# A nanobody against a molybdopterin dinucleotide-binding domain

The target is a molybdopterin dinucleotide-binding domain-containing protein from the TACK group.

Target sequence: MQQKLNLILLTGRTIDQGVGKESGKGTKLYFESTTICYMDEVDMKAIGLRNNDHILVTSPEGSVVLRAVKHPRGAMPGMIYIPYGPWANSICSTDTTSIGMPSFKGTPVEVKPAPNQPILTLQELLRKEFGR

Starting nanobody, numbered sequentially along the chain: QVQLVESGGGLVQAGGSLRLSCAASRYTFDDYVMAWFRRAPGKEREFVAAIVDEERSTFYADSVKGRFTISRDHAKNTVSLQMNSLRPEDTAVYYCAIFVMEEEGALYLLYPYWGQGTRVTVSA

Folding the sequences together gives this model.
């Protein structure tokens, strides 16, 4: 059983464009929807993940703990998808995160199990990214 | 409906080259991630290469780095995979894929669409 995987992170347009922020974005639903990392079942099995296990995703820009979830359509081995939002943005290059319609972006990442590590709240994430 | 058509597969000797091509009939060209995957007999489908349009960023599986090159033709909405220095372990059915952002309830999710595959056989 491998201890970690080298994968390609894909991120792009997210719920900000589909629903509008005020219709529910400050809620538990928004948090749970944007702290998910969709993975192929084959990759999850390779490092012993079950659905909803926590993972640490590390890029050149930083790292973030997310919840690993089987992709509903499957069949994306070697790739992960994180919905665009503050958590995805914390590990992606900022030059493609301008206001408006960001295009798809690929980032090489390392993914490993992170049992017992919490997913940061938005406030904790912002403090980590911009605090002292 | 997205339709993907692969071509360029065949039989080749080890050390040889092949160029695979994939045409898509789909939305705006610049909203796609285009990729190649492969499945060897009795094996799981594995990632080979991807190109992410806006940044023109390319990604490769470690097993093919330096030998395979993914490229894309915006005018024809095609993606190609140039395969050089082929080895018997590259023998597989190669699948073209595009990843498209689609609404799923309150979210946009990235969904793959697959071609039928093209067979590549590399003889020793």
């Amino acid at each position: 059983m491998q201890q970690k995987l080298n994968l390609i992170l894909l991120t792009g347009r997210t719920i900000d464009q589909g629903v509008g922020k005020e219709s529910g974005k400050g809620t538990k639903l928004y948090f749970e929807s944007t702290t998910i990392c969709y993975m192929d079942e084959v990759d999850m099995k390779a490092i012993g993940l079950r659905n909803n296990d926590h993972i640490l995703v590390t890029s050149p820009e930083g790292s973030v703990v997310l919840r690993a979830v089987k992709h509903p359509r499957g069949a994306m081995p070697g790739m992960i998808y994180i919905p665009y939002g503050p958590w995805a943005n914390s590990i992606c290059s900022t030059d493609t995160t301008s206001i408006g319609m960001p295009s798809f972006k690929g980032t090489p990442v390392e993914v490993k199990p992170a049992p017992n590590q919490p997913i940061l709240t938005l406030q904790e994430l912002l403090r980590k990214e911009f605090g002292r | 409906q997205v339709q993907l058509v692969e071509s360029g597969g065949g039989l080749v000797q080890a050390g040889g080259s092949l160029r695979l091509s994939c045409a898509a009939s789909r939305y705006t060209f610049d909203d796609y991630v285009m990729a190649w995957f492969r499945r060897a007999p009795g094996k799981e489908r594995e990632f080979v290469a991807a190109i992410v349009d806006e940044e023109r960023s390319t990604f490769y599986a470690d097993s093919v780095k330096g030998r395979f090159t993914i490229s894309r033709d915006h005018a024809k909405n095609t993606v190609s995979l140039q395969m050089n220095s082929l080895r018997p372990e590259d023998t597989a059915v190669y699948y073209c894929a595009i990843f498209v952002m689609e609404e799923e309830g309150a979210l946009y999710l990235l969904y793959p669409y697959w071609g039928q595959g093209t067979r590549v056989t590399v003889s020793a």

All structures and binding outcomes here are predictions, with no measured affinities behind them.

## The CDR1 and CDR3 face

The swap D31→W replaces a binder CDR1 aspartate that only grazes target F104. This mutant is predicted to bind less avidly than the parent, meaning the best design so far. Its placement on the target is uncertain, though an indole may be too bulky for this edge.

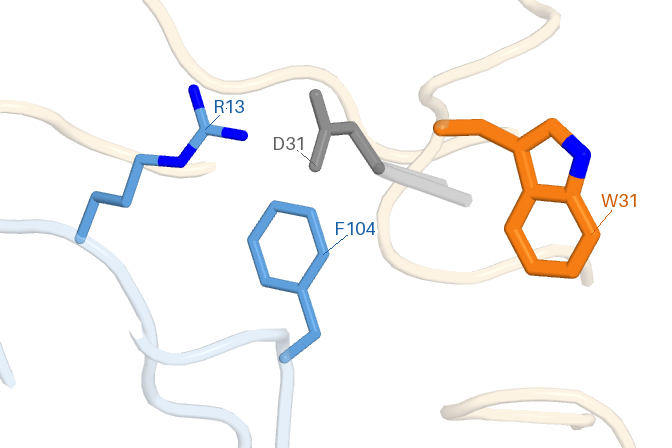
D31→W laid onto the parent's pose, with the old side chain gray, the new one orange, and target R13 and F104 blue. The close-ups each come from a single predicted structure, whose polar contacts are dashed; the description keeps to bonds found in a majority of the models.

In CDR3, Y108→N replaces a tyrosine that rests on target T14 and hydrogen-bonds through its backbone to target Y81. The prediction: no real change in binding, so the parent stays. No reliable geometry emerges for the mutant, but the tie suggests that the ring contributes little.

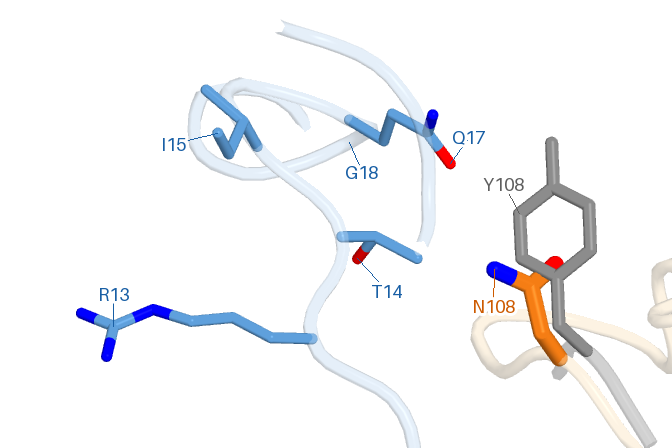
Y108→N beside target R13, T14, I15, Q17 and G18.

F99→W enlarges a CDR3 ring that lies against target M76 and M79. Mutant versus parent in predicted binding: advantage to the parent. The new contacts are unresolved. Methionines make good partners for aromatic rings, but this pair may leave room only for the smaller one.

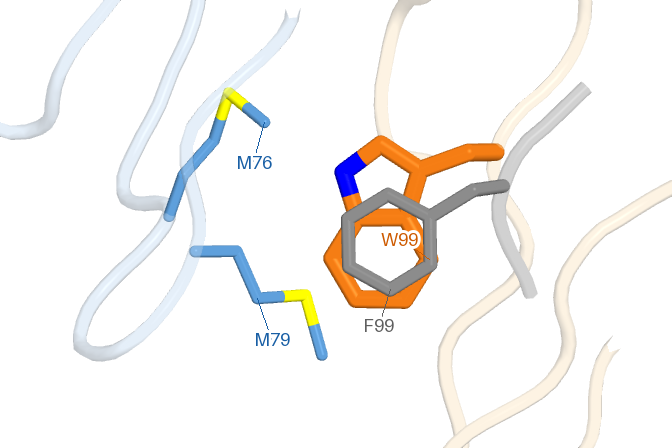
F99→W beside target M76 and M79.

V33→F changes a CDR1 valine that touches target L10 and F104. Swap in phenylalanine and the nanobody ends up a weaker binder by prediction. The mutant has no dependable pose, so crowding of this nonpolar patch is only a plausible cause.

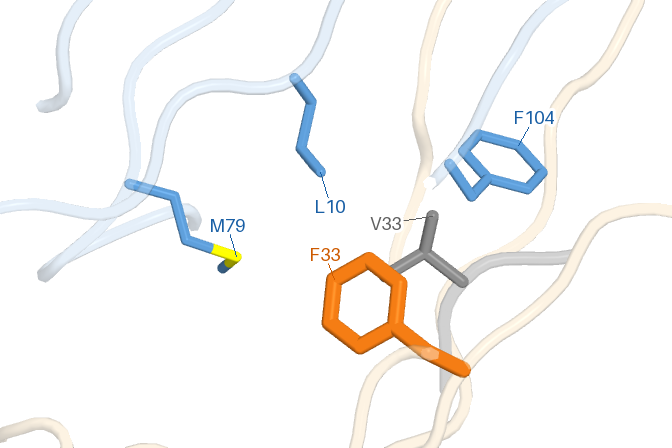
V33→F with target L10, M79 and F104.

## CDR2 against the target's strands

F59→L replaces a CDR2 ring lying across target I8, G106 and T107. The mutant is expected to bind less avidly than the parent. Its contacts cannot be assigned, but a branched leucine may cover the flat surface at a glycine less well than a ring does.

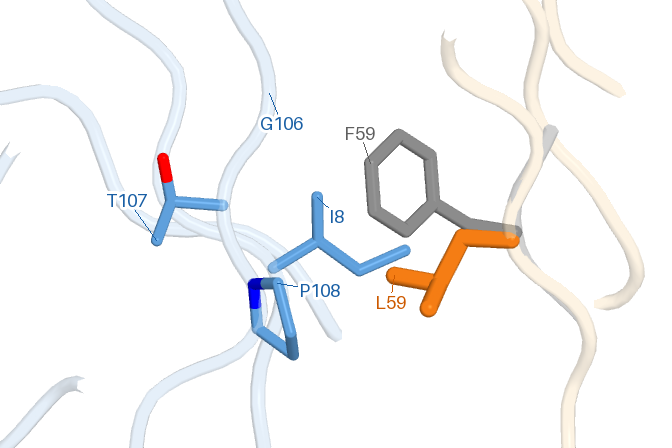
F59→L laid onto the parent's pose, near target I8, G106, T107 and P108.

F59→Y adds a hydroxyl to that ring, while A106→G trims a CDR3 alanine that brushes target I15 and V19. The pair: a worse predicted binder. With no trustworthy structure, this mutant alone cannot show which swap is responsible.

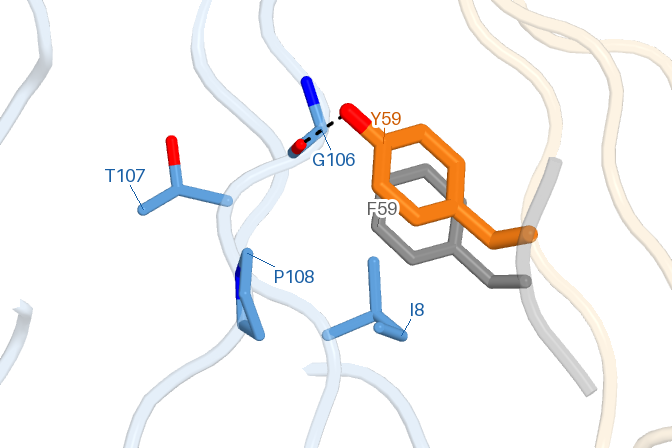
F59→Y, from the mutant also carrying A106→G, near target I8, G106, T107 and P108.

Another mutant combines F59→Y, over the same strands, with V33→I, which extends the side chain facing target L10 and F104. In computed binding, the advantage goes to the parent. The binding geometry is again unsettled. Suspicion falls on the tyrosine common to both double mutants, although it is never tested alone.

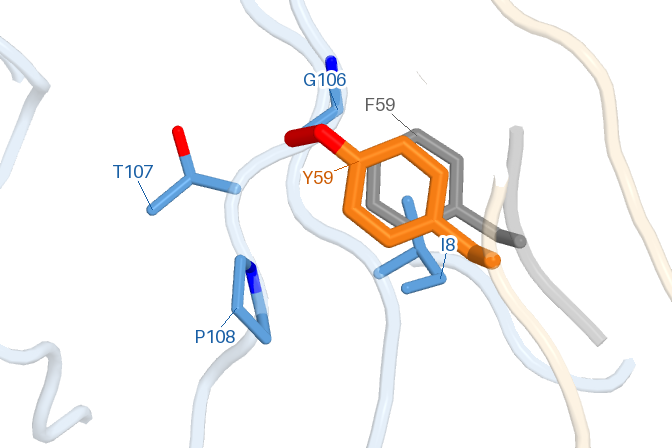
F59→Y, from the mutant also carrying V33→I, near target I8, G106, T107 and P108.

## CDR3 beside target R73 and Y81

Y111→T shrinks a CDR3 residue that leans on the target loop at H71, P72 and R73. Swap in threonine and the nanobody is predicted to end up a far stronger binder, making this the new parent. T111 hydrogen-bonds to target R73, binder L109 and P112 gain contact with that arginine, and binder D31 settles against target F104. A small polar side chain probably lets CDR3 sit closer than the tyrosine allows.

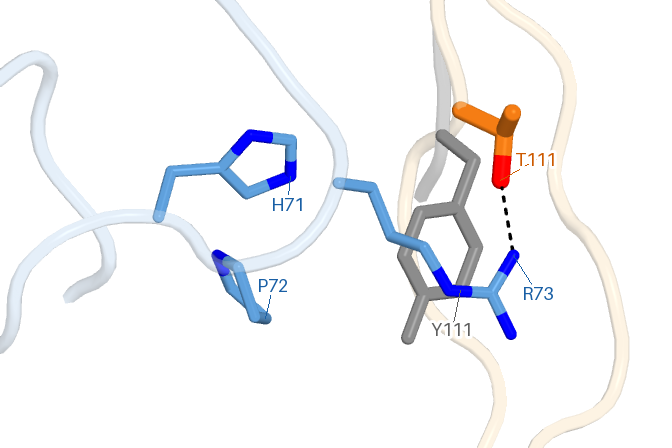
Y111→T beside target H71, P72 and R73.

E54→S shortens a CDR2 glutamate that skims target F104. It comes with Y108→W, at the CDR3 position that touches target T14 and bonds to Y81. The double mutant is predicted to bind more avidly than the parent, and both swaps carry forward. S54 meets target S103 and hydrogen-bonds to the F104 backbone. W108 keeps the backbone bond and reaches target Q17, while binder L107 loses contact with target S33. Either the serine's bond or the indole's packing could account for the gain.

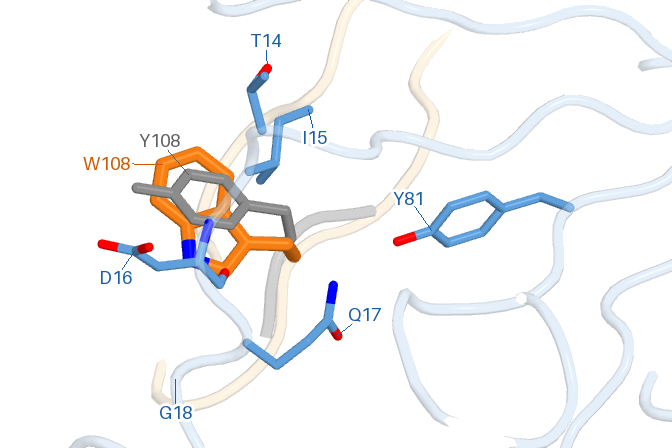
Y108→W with target T14, I15, D16, Q17, G18 and Y81.

L110→W enlarges a CDR3 leucine nestled among target L10, Y81 and F104, with its backbone bonded to target H71. The prediction: a far worse binder. Tryptophan keeps those contacts and adds a hydrogen bond to the target T11 backbone, but binder D31 loses its packing against target S103. The pocket seems sized for leucine, and accommodating more may disturb the fit elsewhere.

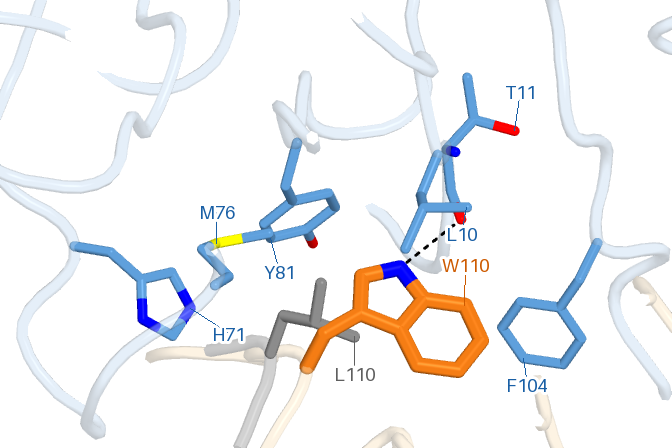
L110→W among target L10, T11, H71, M76, Y81 and F104.

## Around target F104 and G106

S57→K lengthens a CDR2 residue that has no lasting contact with the target. Mutant versus parent in modelled binding: advantage to the mutant, which becomes the parent. K57 hydrogen-bonds to the backbone of target G106, probably because lysine can carry a donor to a carbonyl beyond serine's reach.

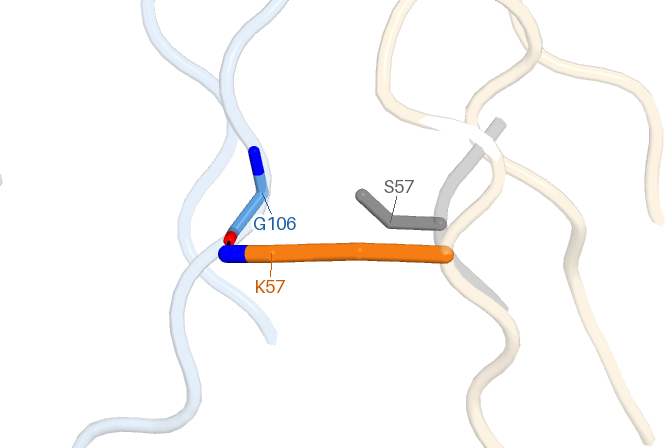
S57→K beside target G106.

M101→Y replaces a CDR3 methionine that fits against target G12, Y81 and F104. With tyrosine swapped in, the nanobody is expected to bind more weakly. Y101 still touches G12 and Y81 and bonds to the G12 backbone, but it leaves F104. Binder D31 also loses its hydrogen bonds to the target backbone at S103 and F104. A flexible methionine apparently fills this space without displacing CDR1, as a rigid ring may not.

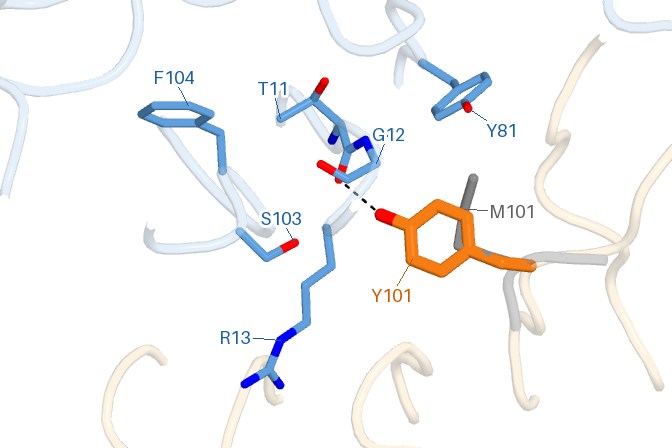
M101→Y with target T11, G12, R13, Y81, S103 and F104.

M101→P changes the same methionine, together with F59→Y over target I8, G106 and T107. This mutant is predicted to bind far less avidly than the parent. Y59 bonds to the G106 backbone but gives up T107, P101 retains only F104, and binder D31 again loses its hydrogen bonds. Proline's short reach and constrained backbone are plausible causes, but the two swaps cannot be separated.

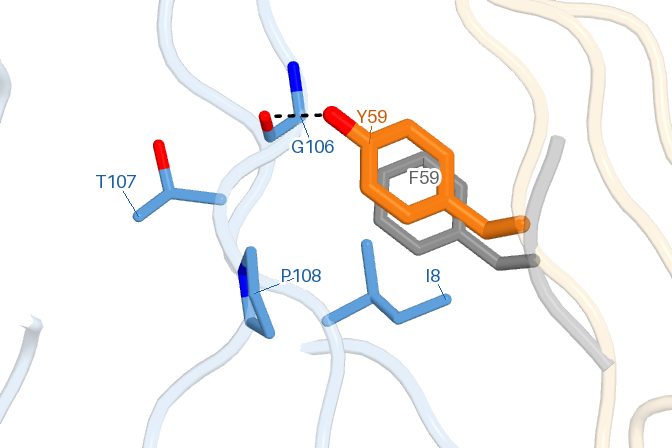
F59→Y, from the mutant also carrying M101→P, near target I8, G106, T107 and P108.

V52→F enlarges a CDR2 valine touching target F104, while W108→Y restores tyrosine where the parent's only steady contact is now the backbone bond to target Y81. Together: a worse binder by prediction. F52 spreads over target L10, F104, K105 and G106, and Y108 keeps its bond while touching target I15 and D16. Binder E55, however, loses a hydrogen bond to the G106 backbone. The new ring may nudge CDR2 out of place, or the loss of tryptophan may matter.

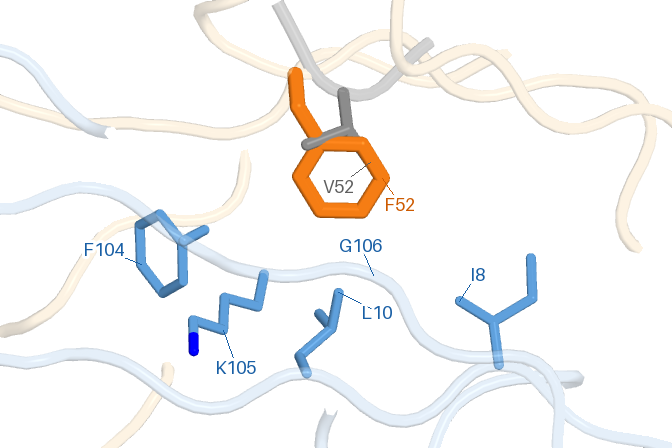
V52→F among target I8, L10, F104, K105 and G106.

## The outer edge of CDR3

A106→Q lengthens a binder alanine that makes no persistent target contact in this parent. Mutant versus parent in predicted binding: a tie, and alanine stays. Glutamine only brushes target V19 and L29, presumably remaining mostly in solvent.

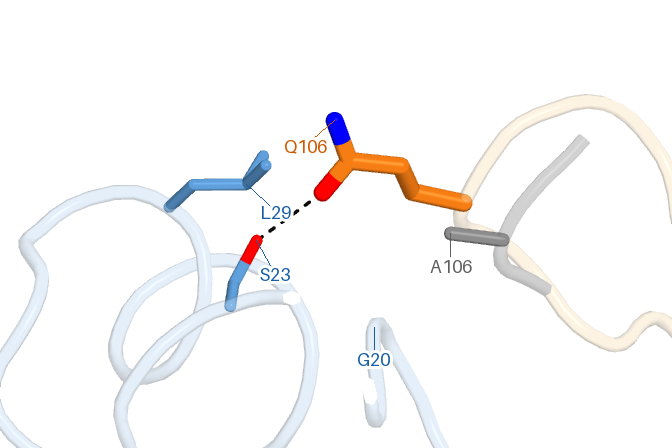
A106→Q near target G20, S23 and L29.

A106→G removes the methyl from the same unengaged alanine. Swap in glycine and the nanobody is expected to bind much like the parent, which is retained. Glycine finds no stable partner either. This tolerance hints that F59→Y causes the loss in their earlier pairing, although the parent there is different.

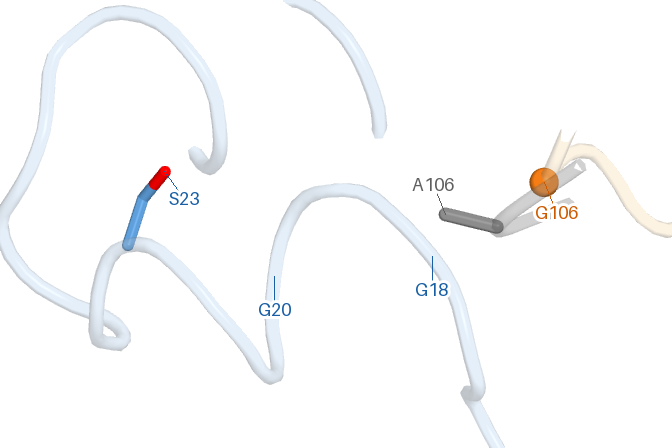
A106→G near target G18, G20 and S23.

## The interface as a whole

The best design of the series carries E54→S, S57→K, Y108→W and Y111→T. Its interface is modelled with confidence, and it is predicted to bind far better than the starting nanobody.

Its sequence: QVQLVESGGGLVQAGGSLRLSCAASRYTFDDYVMAWFRRAPGKEREFVAAIVDSERKTFYADSVKGRFTISRDHAKNTVSLQMNSLRPEDTAVYYCAIFVMEEEGALWLLTPYWGQGTRVTVSA

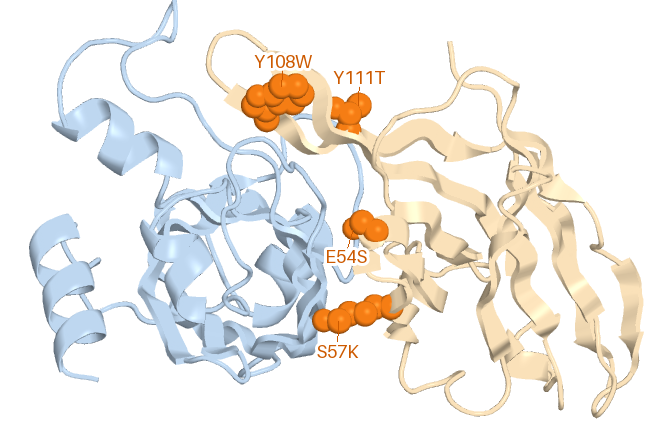
The whole complex, with the target pale blue, the binder pale orange, and side chains that differ from the start as orange spheres.

The predictions favor moderately sized nonpolar side chains on the patch formed by target L10, Y81 and F104: valine at binder positions 33 and 52, methionine at 101 and leucine at 110. Phenylalanine is preferred at 59, across the target's strands, and at 99, against its methionines. Framework F37, F47 and W114 extend the nonpolar contact, though no mutant tests them.

Around this core, the favored contacts are polar. Binder D31, S54, E55 and K57 hydrogen-bond to the target backbone at S103, F104 and G106. Target R73 is best served by a small hydrogen-bonding residue at binder position 111, accompanied by salt bridges from binder E102 and E104. Binder position 108 holds on mainly through its backbone, and 106 tolerates both glycine and glutamine.

The predictions argue against added aromatic bulk at binder positions 31, 33, 99, 101 and 110, tyrosine at 111, and leucine at 59. Phenylalanine at 52, tyrosine at 59 and proline at 101 are suspect too, but only from paired swaps. An extra hydrogen bond is no assurance of better predicted binding when the side chain that makes it disturbs contacts elsewhere.